Side-chain swaps in a minibinder against a bacterial YdcF family protein

The target, a bacterial YdcF family protein: MLISLTSGVAFAAAFKAAEPLLLVRTSLEPADVIVVLGGNGPSRARHAAALYRQGVAPRVLVTGVGDCESIRSHMVDRGVPRNVIQVECASQNTWENAVFSAPMLTAMGARRAVLVTSWFHTRRALACFRQVLPQLEWMSAPVERSESYRQMIREDGGLMVLKEYTKIAWYSLRYGVIAF

The starting minibinder, 64 residues long: MSFGYTPEEIIRNQEDFLRRKARESSSSSSDRNPFGLTEDELFDARREWAEIYRRNYPGYSDED

Co-folded model of the target and the binder:
């Protein structure tokens, strides 16, 4: 029973360190494309649609199997014209998001892009896209954390945060991605 | 893990694949699709390319 106290302290510390370690937010300037990563469709779609409506970029690319089409539908429901949204629905991980997105980004002549994903994922995601497409200027506009640390410990959203630490290590080994 | 191509070469090979599919297509799309494929054709072409890619670069699926 008291063994759980030391594990609980370690878990709480991992969550409190998550923002400085995992979150990358940049200033936003007008860009050529908003790139939306699949995985938490409703919140990412909502955020990306707001950026589009603010005039951050004239085009959208959604990347990731599973919810790429759902993200587009959510954005259309929020006033983004369907014809400015392209979907890339074959990628199964963040490295593939970058690689499979590259032909469309190159073909549209994009020089500046804004990455939209959940706050805990931004460091790894940005590192992947910068490594695959270093010629683009990459900005990051995260879906900000809404969960308290207590909620993260108690809910499945906290598991996603903890998994990011292990995925950063794995991506370094598998793909040579330098997130820090 | 590696078959000797740089990311730039892999991207170019993907572009060439999509352009070839567009030349084989009897239809075209003018809307925001620089490859000229219909939405369904582009979806199928990307899925086919993904299978080719993964034979050379095996990876794990994850929920990003």
């Amino acid at each position: 029973m008291l063994i759980s106290l030391t594990s609980g302290v370690a878990f709480a510390a991992a969550f409190k360190a998550a923002e400085p370690l995992l979150l990358v937010r940049t200033s936003l300037e007008p860009a050529d494309v908003i790139v939306v990563l699949g995985g938490n469709g409703p919140s990412r779609a909502r955020h990306a649609a707001a950026l589009y409506r603010q005039g951050v970029a004239p085009r959208v690319l959604v990347t990731g199997v599973g919810d790429c089409e759902s993200i587009r539908s959510h954005m259309v429901d929020r006033g983004v014209p369907r014809n400015v949204i392209q979907v890339e629905c074959a990628s199964q991980n963040t490295w593939e998001n970058a690689v499979f997105s590259a032909p469309m980004l190159t073909a549209m002549g994009a020089r500046r892009a804004v990455l939209v994903t959940s706050w805990f994922h931004t460091r790894r995601a940005l590192a992947c896209f910068r490594q695959v497409l270093p010629q683009l200027e990459w900005m990051s506009a995260p879906v900000e954390r809404s969960e308290s640390y207590r909620q993260m410990i108690r809910e499945d959203g906290g598991l996603m945060v903890l998994k990011e630490y292990t995925k950063i290590a794995w991506y370094s080994l598998r793909y040579g991605v330098i997130a820090f | 893990m590696s078959f000797g191509y740089t990311p730039e070469e892999i991207i170019r090979n993907q572009e060439d694949f999509l352009r070839r599919k567009a030349r084989e297509s009897s239809s075209s799309s003018s809307d925001r699709n620089p490859f000229g494929l219909t939405e369904d054709e582009l979806f199928d072409a990307r899925r086919e390319w993904a299978e080719i890619y993964r034979r050379n670069y095996p990876g794990y699926s994850d929920e990003d």

The binder's first helix and the loop after it lie against a nonpolar target patch around Pro103 and Met104. Its second helix crosses target Phe100 and Glu96, and its tail runs past target Gln92 and Asn93 toward Arg124 and Lys167. All structures and binding effects here come from prediction, not measurement. Each variant makes one swap in the best binder so far, the incumbent.

Glu63Asp shortens a tail residue that only grazes target Lys167. The variant is predicted to perform on par with the incumbent, so the starting design stays. Aspartate grazes the same lysine, suggesting that neither acid contributes much.

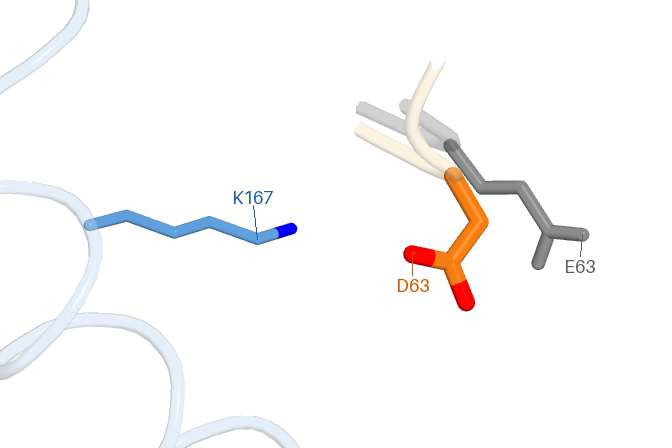
Glu63Asp beside target Lys167, with the old side chain gray, the new one orange and the target blue. Only one of the repeated predictions is pictured each time, with dashes for its possible hydrogen bonds; the text follows the consensus of the predictions, so the two can differ.

Glu63Tyr puts an aromatic ring at that same lightly engaged position. In predicted binding, the advantage goes to the variant, which becomes the incumbent. Tyr63 hydrogen-bonds to the backbone of target Gly38 and rests against Gly38, Gly64, Val65 and Gln92. Glycines leave backbone exposed, which probably suits a flat ring with a hydroxyl tip. The tail also readjusts: binder Asp62 gains a salt bridge to target Lys167, while binder Asp64 loses a hydrogen bond to target Thr94 and its salt bridges to Arg124 and Lys167.

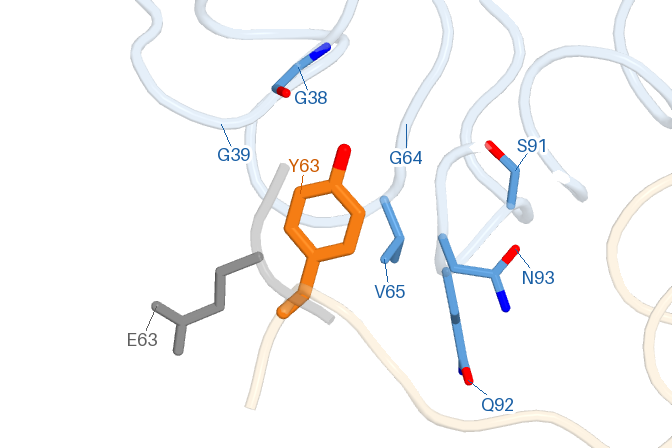
Glu63Tyr with target Gly38, Gly64, Val65 and Gln92.

Tyr57Arg replaces a binder ring that just brushes target Arg174. According to the structural model, the swap decreases binding, and it is dropped. Arg57 sits near Arg174, so repulsion is a likely contributor. The binder shifts, and its Gln14 loses a hydrogen bond to target Val99.

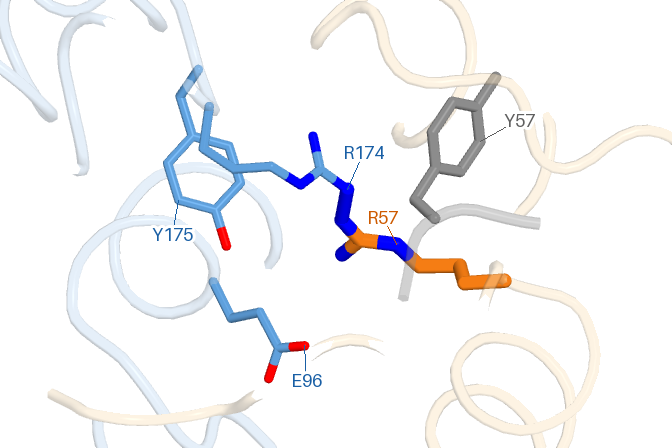
Tyr57Arg with target Glu96, Arg174 and Tyr175.

Tyr57Phe keeps that ring and removes its hydroxyl. Given this swap, the model expects diminished binding, so Tyr57 stays. Phenylalanine still brushes target Arg174, and the local contacts do not explain the decline, although binder Asp62 loses its salt bridge to target Lys167.

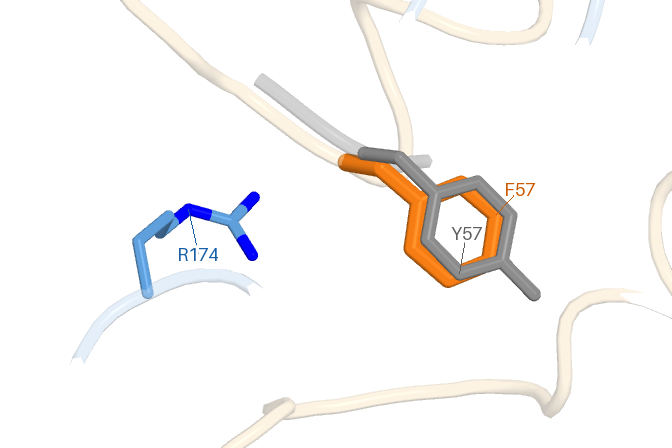
Tyr57Phe beside target Arg174.

Gln14Met alters the binder's first helix, where glutamine hydrogen-bonds to the backbone of target Val99 and touches Pro103. The predicted grip tightens, and Met14 is carried forward. Methionine gives up the hydrogen bond but lies against target Phe100 as well as Pro103. A flexible nonpolar chain seems to suit this greasy surface better than an amide.

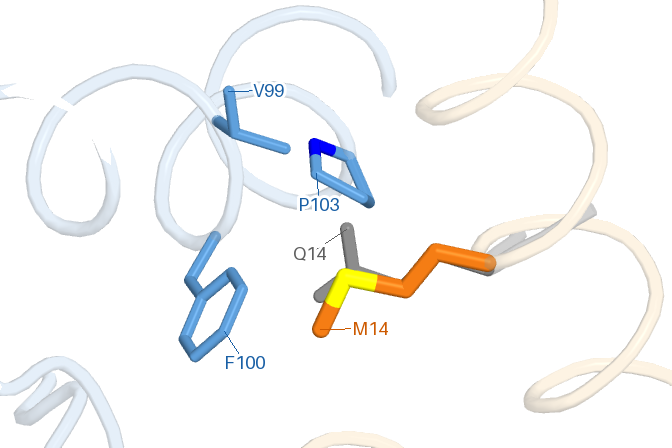
Gln14Met with target Val99, Phe100 and Pro103.

Asp62Glu lengthens a tail acid that pairs backbones with target Gln92, touches Asn93, hydrogen-bonds to Thr94 and forms a salt bridge with Lys167. Owing to the swap, the modelled complex strengthens, and the variant becomes the incumbent. Glu62 keeps the contacts with target Gln92, Asn93 and Thr94, and adds a hydrogen bond to Tyr171. It now leans on Lys167 and forms its salt bridge with Arg124. The extra methylene probably lets the carboxylate reach further into this polar site.

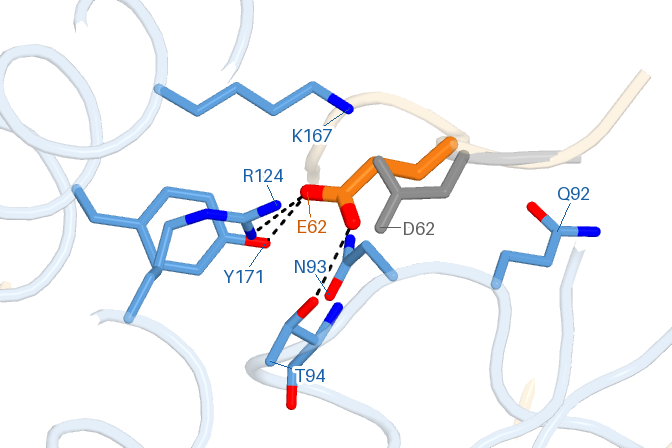
Asp62Glu with target Thr94, Arg124, Lys167 and Tyr171.

Glu39Asp shortens an acid in the binder's second helix that forms salt bridges with target Arg72 and Arg82. The variant is predicted to perform about as well as the incumbent, which stays. Asp39 makes no lasting target contact, so those bridges may be worth little, as is common for exposed ion pairs.

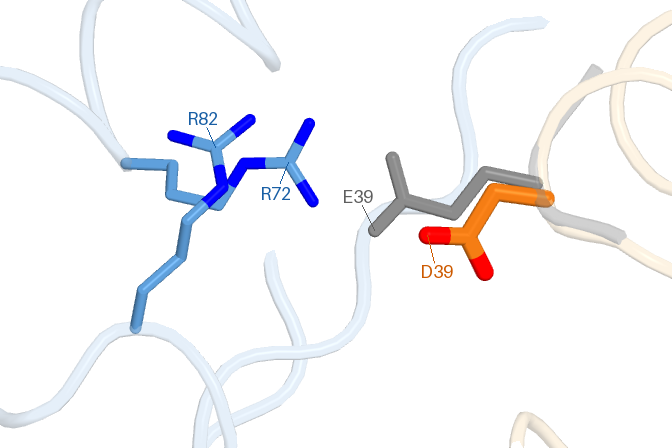
Glu39Asp with target Arg72 and Arg82.

Tyr63His puts a smaller ring where the binder meets target Gly38, Gly64, Val65 and Gln92. The predicted advantage lies with the incumbent by a wide margin. The variant cannot be placed reliably on the target, so its contacts are unknown. Histidine plausibly lacks the reach to bond with Gly38.

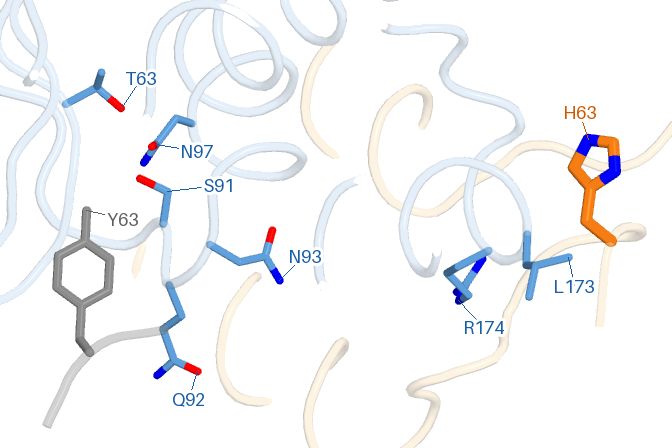
Tyr63His laid onto the incumbent's pose, with target Ser91, Gln92, Asn93 and Arg174.

Arg46Ile changes a second-helix residue that hydrogen-bonds to the backbone of target Val87 and lies along Glu88. According to the model, binding decreases sharply, and Arg46 is retained. Ile46 meets target Phe100, Pro103 and Met104 in a shifted pose, while binder Ile11 leaves target Ala102 and Pro103. The new nonpolar contacts appear to come at the cost of the helices' original seating.

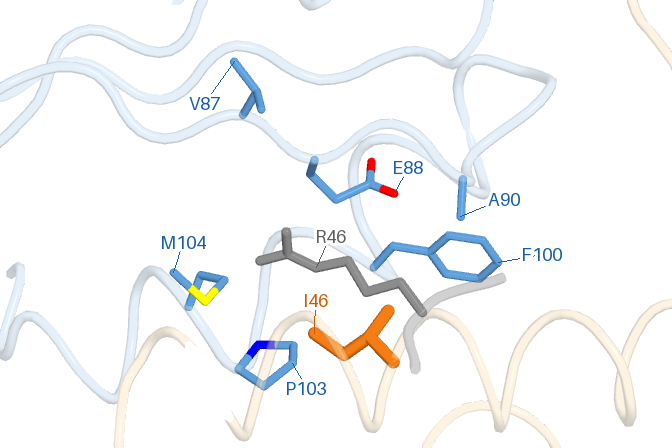
Arg46Ile with target Val87, Glu88, Phe100, Pro103 and Met104.

Glu62Leu puts a hydrocarbon in place of the acid that engages target Thr94, Arg124 and Tyr171. The model expects greatly diminished binding, and the swap is discarded. Leu62 merely skims target Trp170, and binder Tyr60, Ser61 and Tyr63 lose interactions with target Asn93, Gln92 and Gly38, respectively. The carboxylate probably anchors this whole stretch of tail.

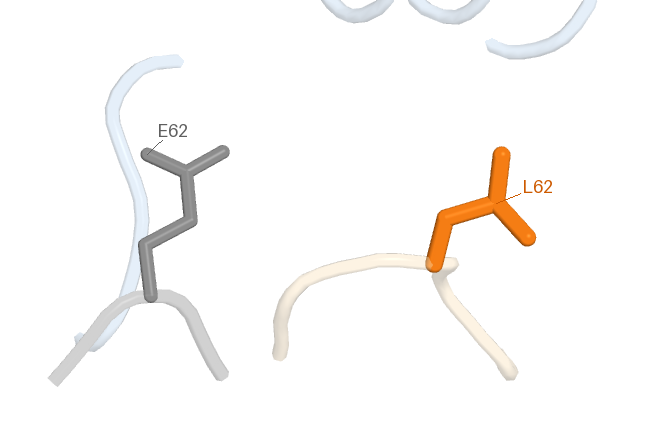
Glu62Leu, with the incumbent laid onto the variant's pose.

Glu62Val exchanges the same acid for a short, branched side chain. The predicted grip loosens greatly, and Glu62 stays. Val62 finds no stable partner, and the same neighbouring interactions disappear. Since nonpolar residues of different sizes fare alike, the missing acid is the likely cause.

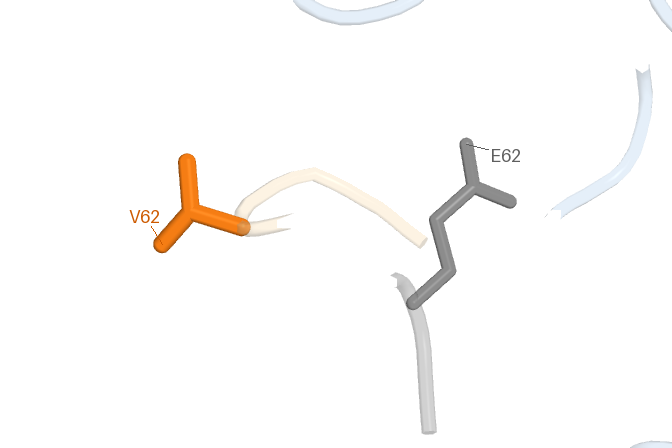
Glu62Val, with the incumbent superimposed on the variant's pose.

Tyr60Met replaces a tail residue that rests on target Trp170 and hydrogen-bonds through its own backbone to target Asn93. The modelled complex holds about as before, and the incumbent is kept. Met60 preserves the backbone bond without the Trp170 contact, suggesting that the ring is dispensable.

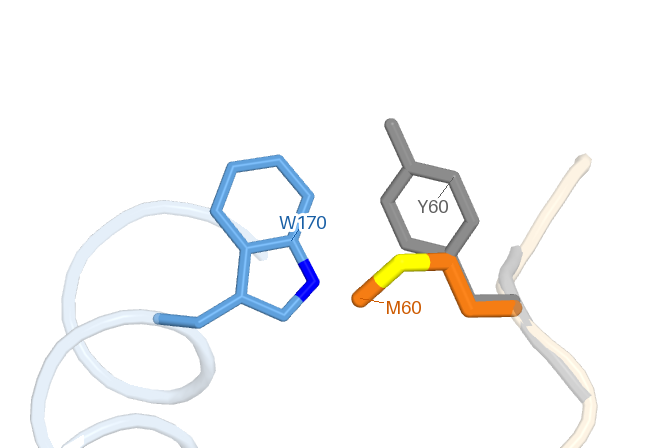
Tyr60Met beside target Trp170.

Glu39Leu removes the binder charge facing target Arg72 and Arg82. The variant is predicted to perform far worse than the incumbent and is set aside. No dependable pose emerges. Lost salt bridges alone are an unlikely explanation, because aspartate also loses them without penalty. The position may instead need negative charge, or simply polarity, near these arginines.

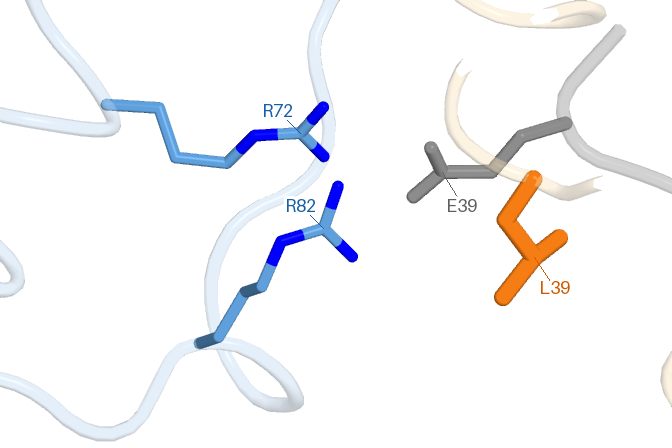
Glu39Leu laid onto the incumbent's pose, with target Arg72 and Arg82.

Ala50Ile enlarges a second-helix residue that sits against target Phe100. The computed comparison strongly favors the incumbent. Ile50 holds no steady contact, the pose moves, and binder Ile11 comes away from target Ala102 and Pro103. There is probably too little room over Phe100 for a branched side chain.

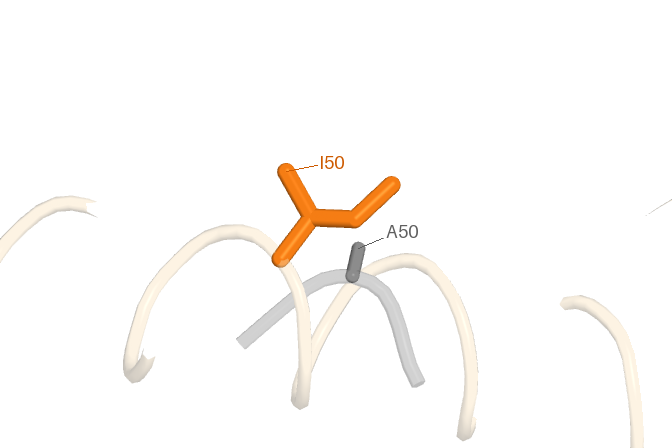
Ala50Ile, with the incumbent laid onto the variant's pose.

Phe35Pro changes a binder loop residue that covers target Pro103 and Met104. According to the model, binding falls steeply, so Phe35 remains. The variant's placement is uncertain. Proline both removes the aromatic surface and constrains the backbone, and either could be responsible.

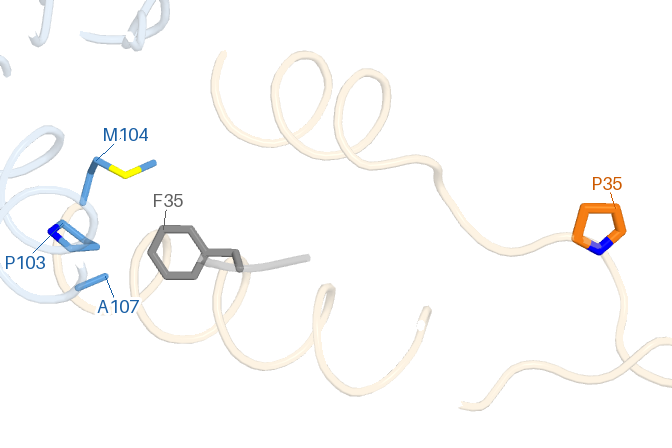
Phe35Pro laid onto the incumbent's pose, with target Pro103, Met104 and Ala107.

Tyr63Arg puts a long, charged chain in place of the ring bonded to target Gly38. Expected binding is much diminished, and Tyr63 is kept. Arg63 makes only glancing contact with target Gln92. Together with the histidine result, this suggests that neither length nor a ring alone reproduces tyrosine's fit.

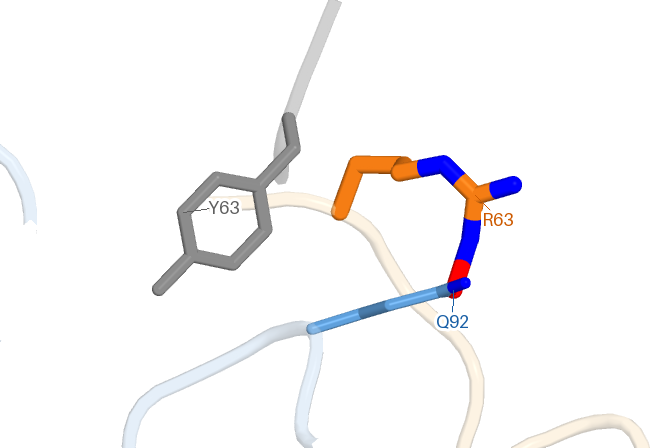
Tyr63Arg near target Gln92, with the incumbent laid onto the variant's pose.

Tyr53Phe removes the hydroxyl from a second-helix ring lying against target Glu96 and Phe100. The predicted grip becomes far looser, and the swap is rejected. Phe53 touches target Trp95 and Phe100, while binder Ser61 and Tyr63 lose contact with target Gln92 and Gly64, respectively. The hydroxyl may help position the ring, but it has no evident hydrogen bond to the target in the incumbent, so the size of the loss is unexplained.

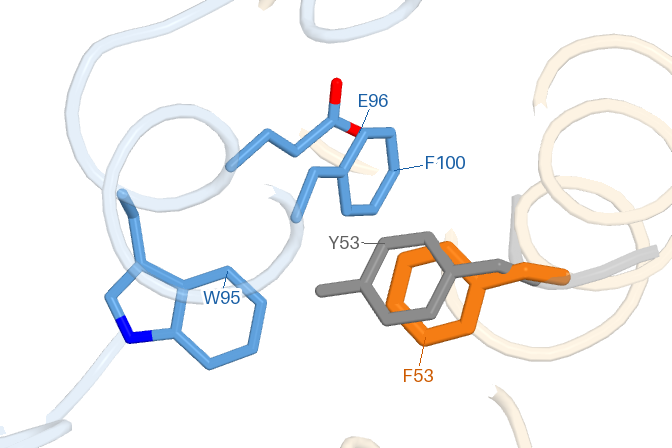
Tyr53Phe with target Trp95, Glu96 and Phe100.

The best design carries Gln14Met, Asp62Glu and Glu63Tyr. It is predicted to bind far better than the starting design, with a confidently modelled interface.

Its sequence: MSFGYTPEEIIRNMEDFLRRKARESSSSSSDRNPFGLTEDELFDARREWAEIYRRNYPGYSEYD

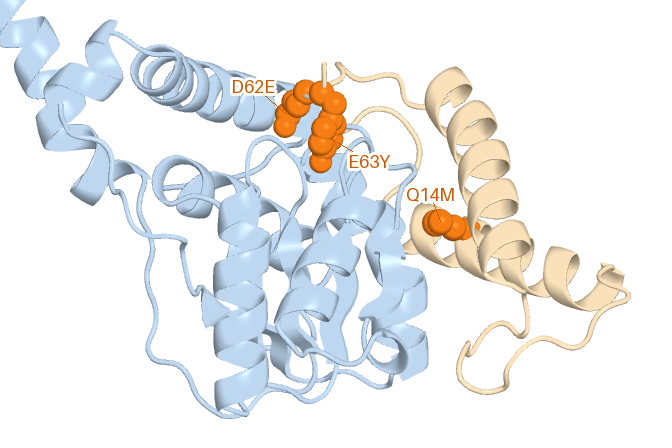
The final complex, with the target pale blue, the binder pale orange and the side chains that differ from the start as orange spheres.

Against this target, the predictions favor a tail anchored by glutamate at binder position 62, reaching target Thr94, Arg124 and Tyr171, and by tyrosine at 63, fitted against the loops at target Gly38 and Gly64. Over target Phe100, Pro103 and Met104, they favor nonpolar binder residues of suitable size: methionine at 14, phenylalanine at 35 and a small alanine at 50. They also favor keeping binder Arg46, Tyr53 and Tyr57, and an acid of either length at 39, while position 60 tolerates methionine.

The swaps to avoid, according to the predictions, are nonpolar residues at 39, 46 or 62, added bulk at 50, proline at 35, histidine or arginine at 63, positive charge at 57 beside target Arg174, and removal of the hydroxyl at 53 or 57.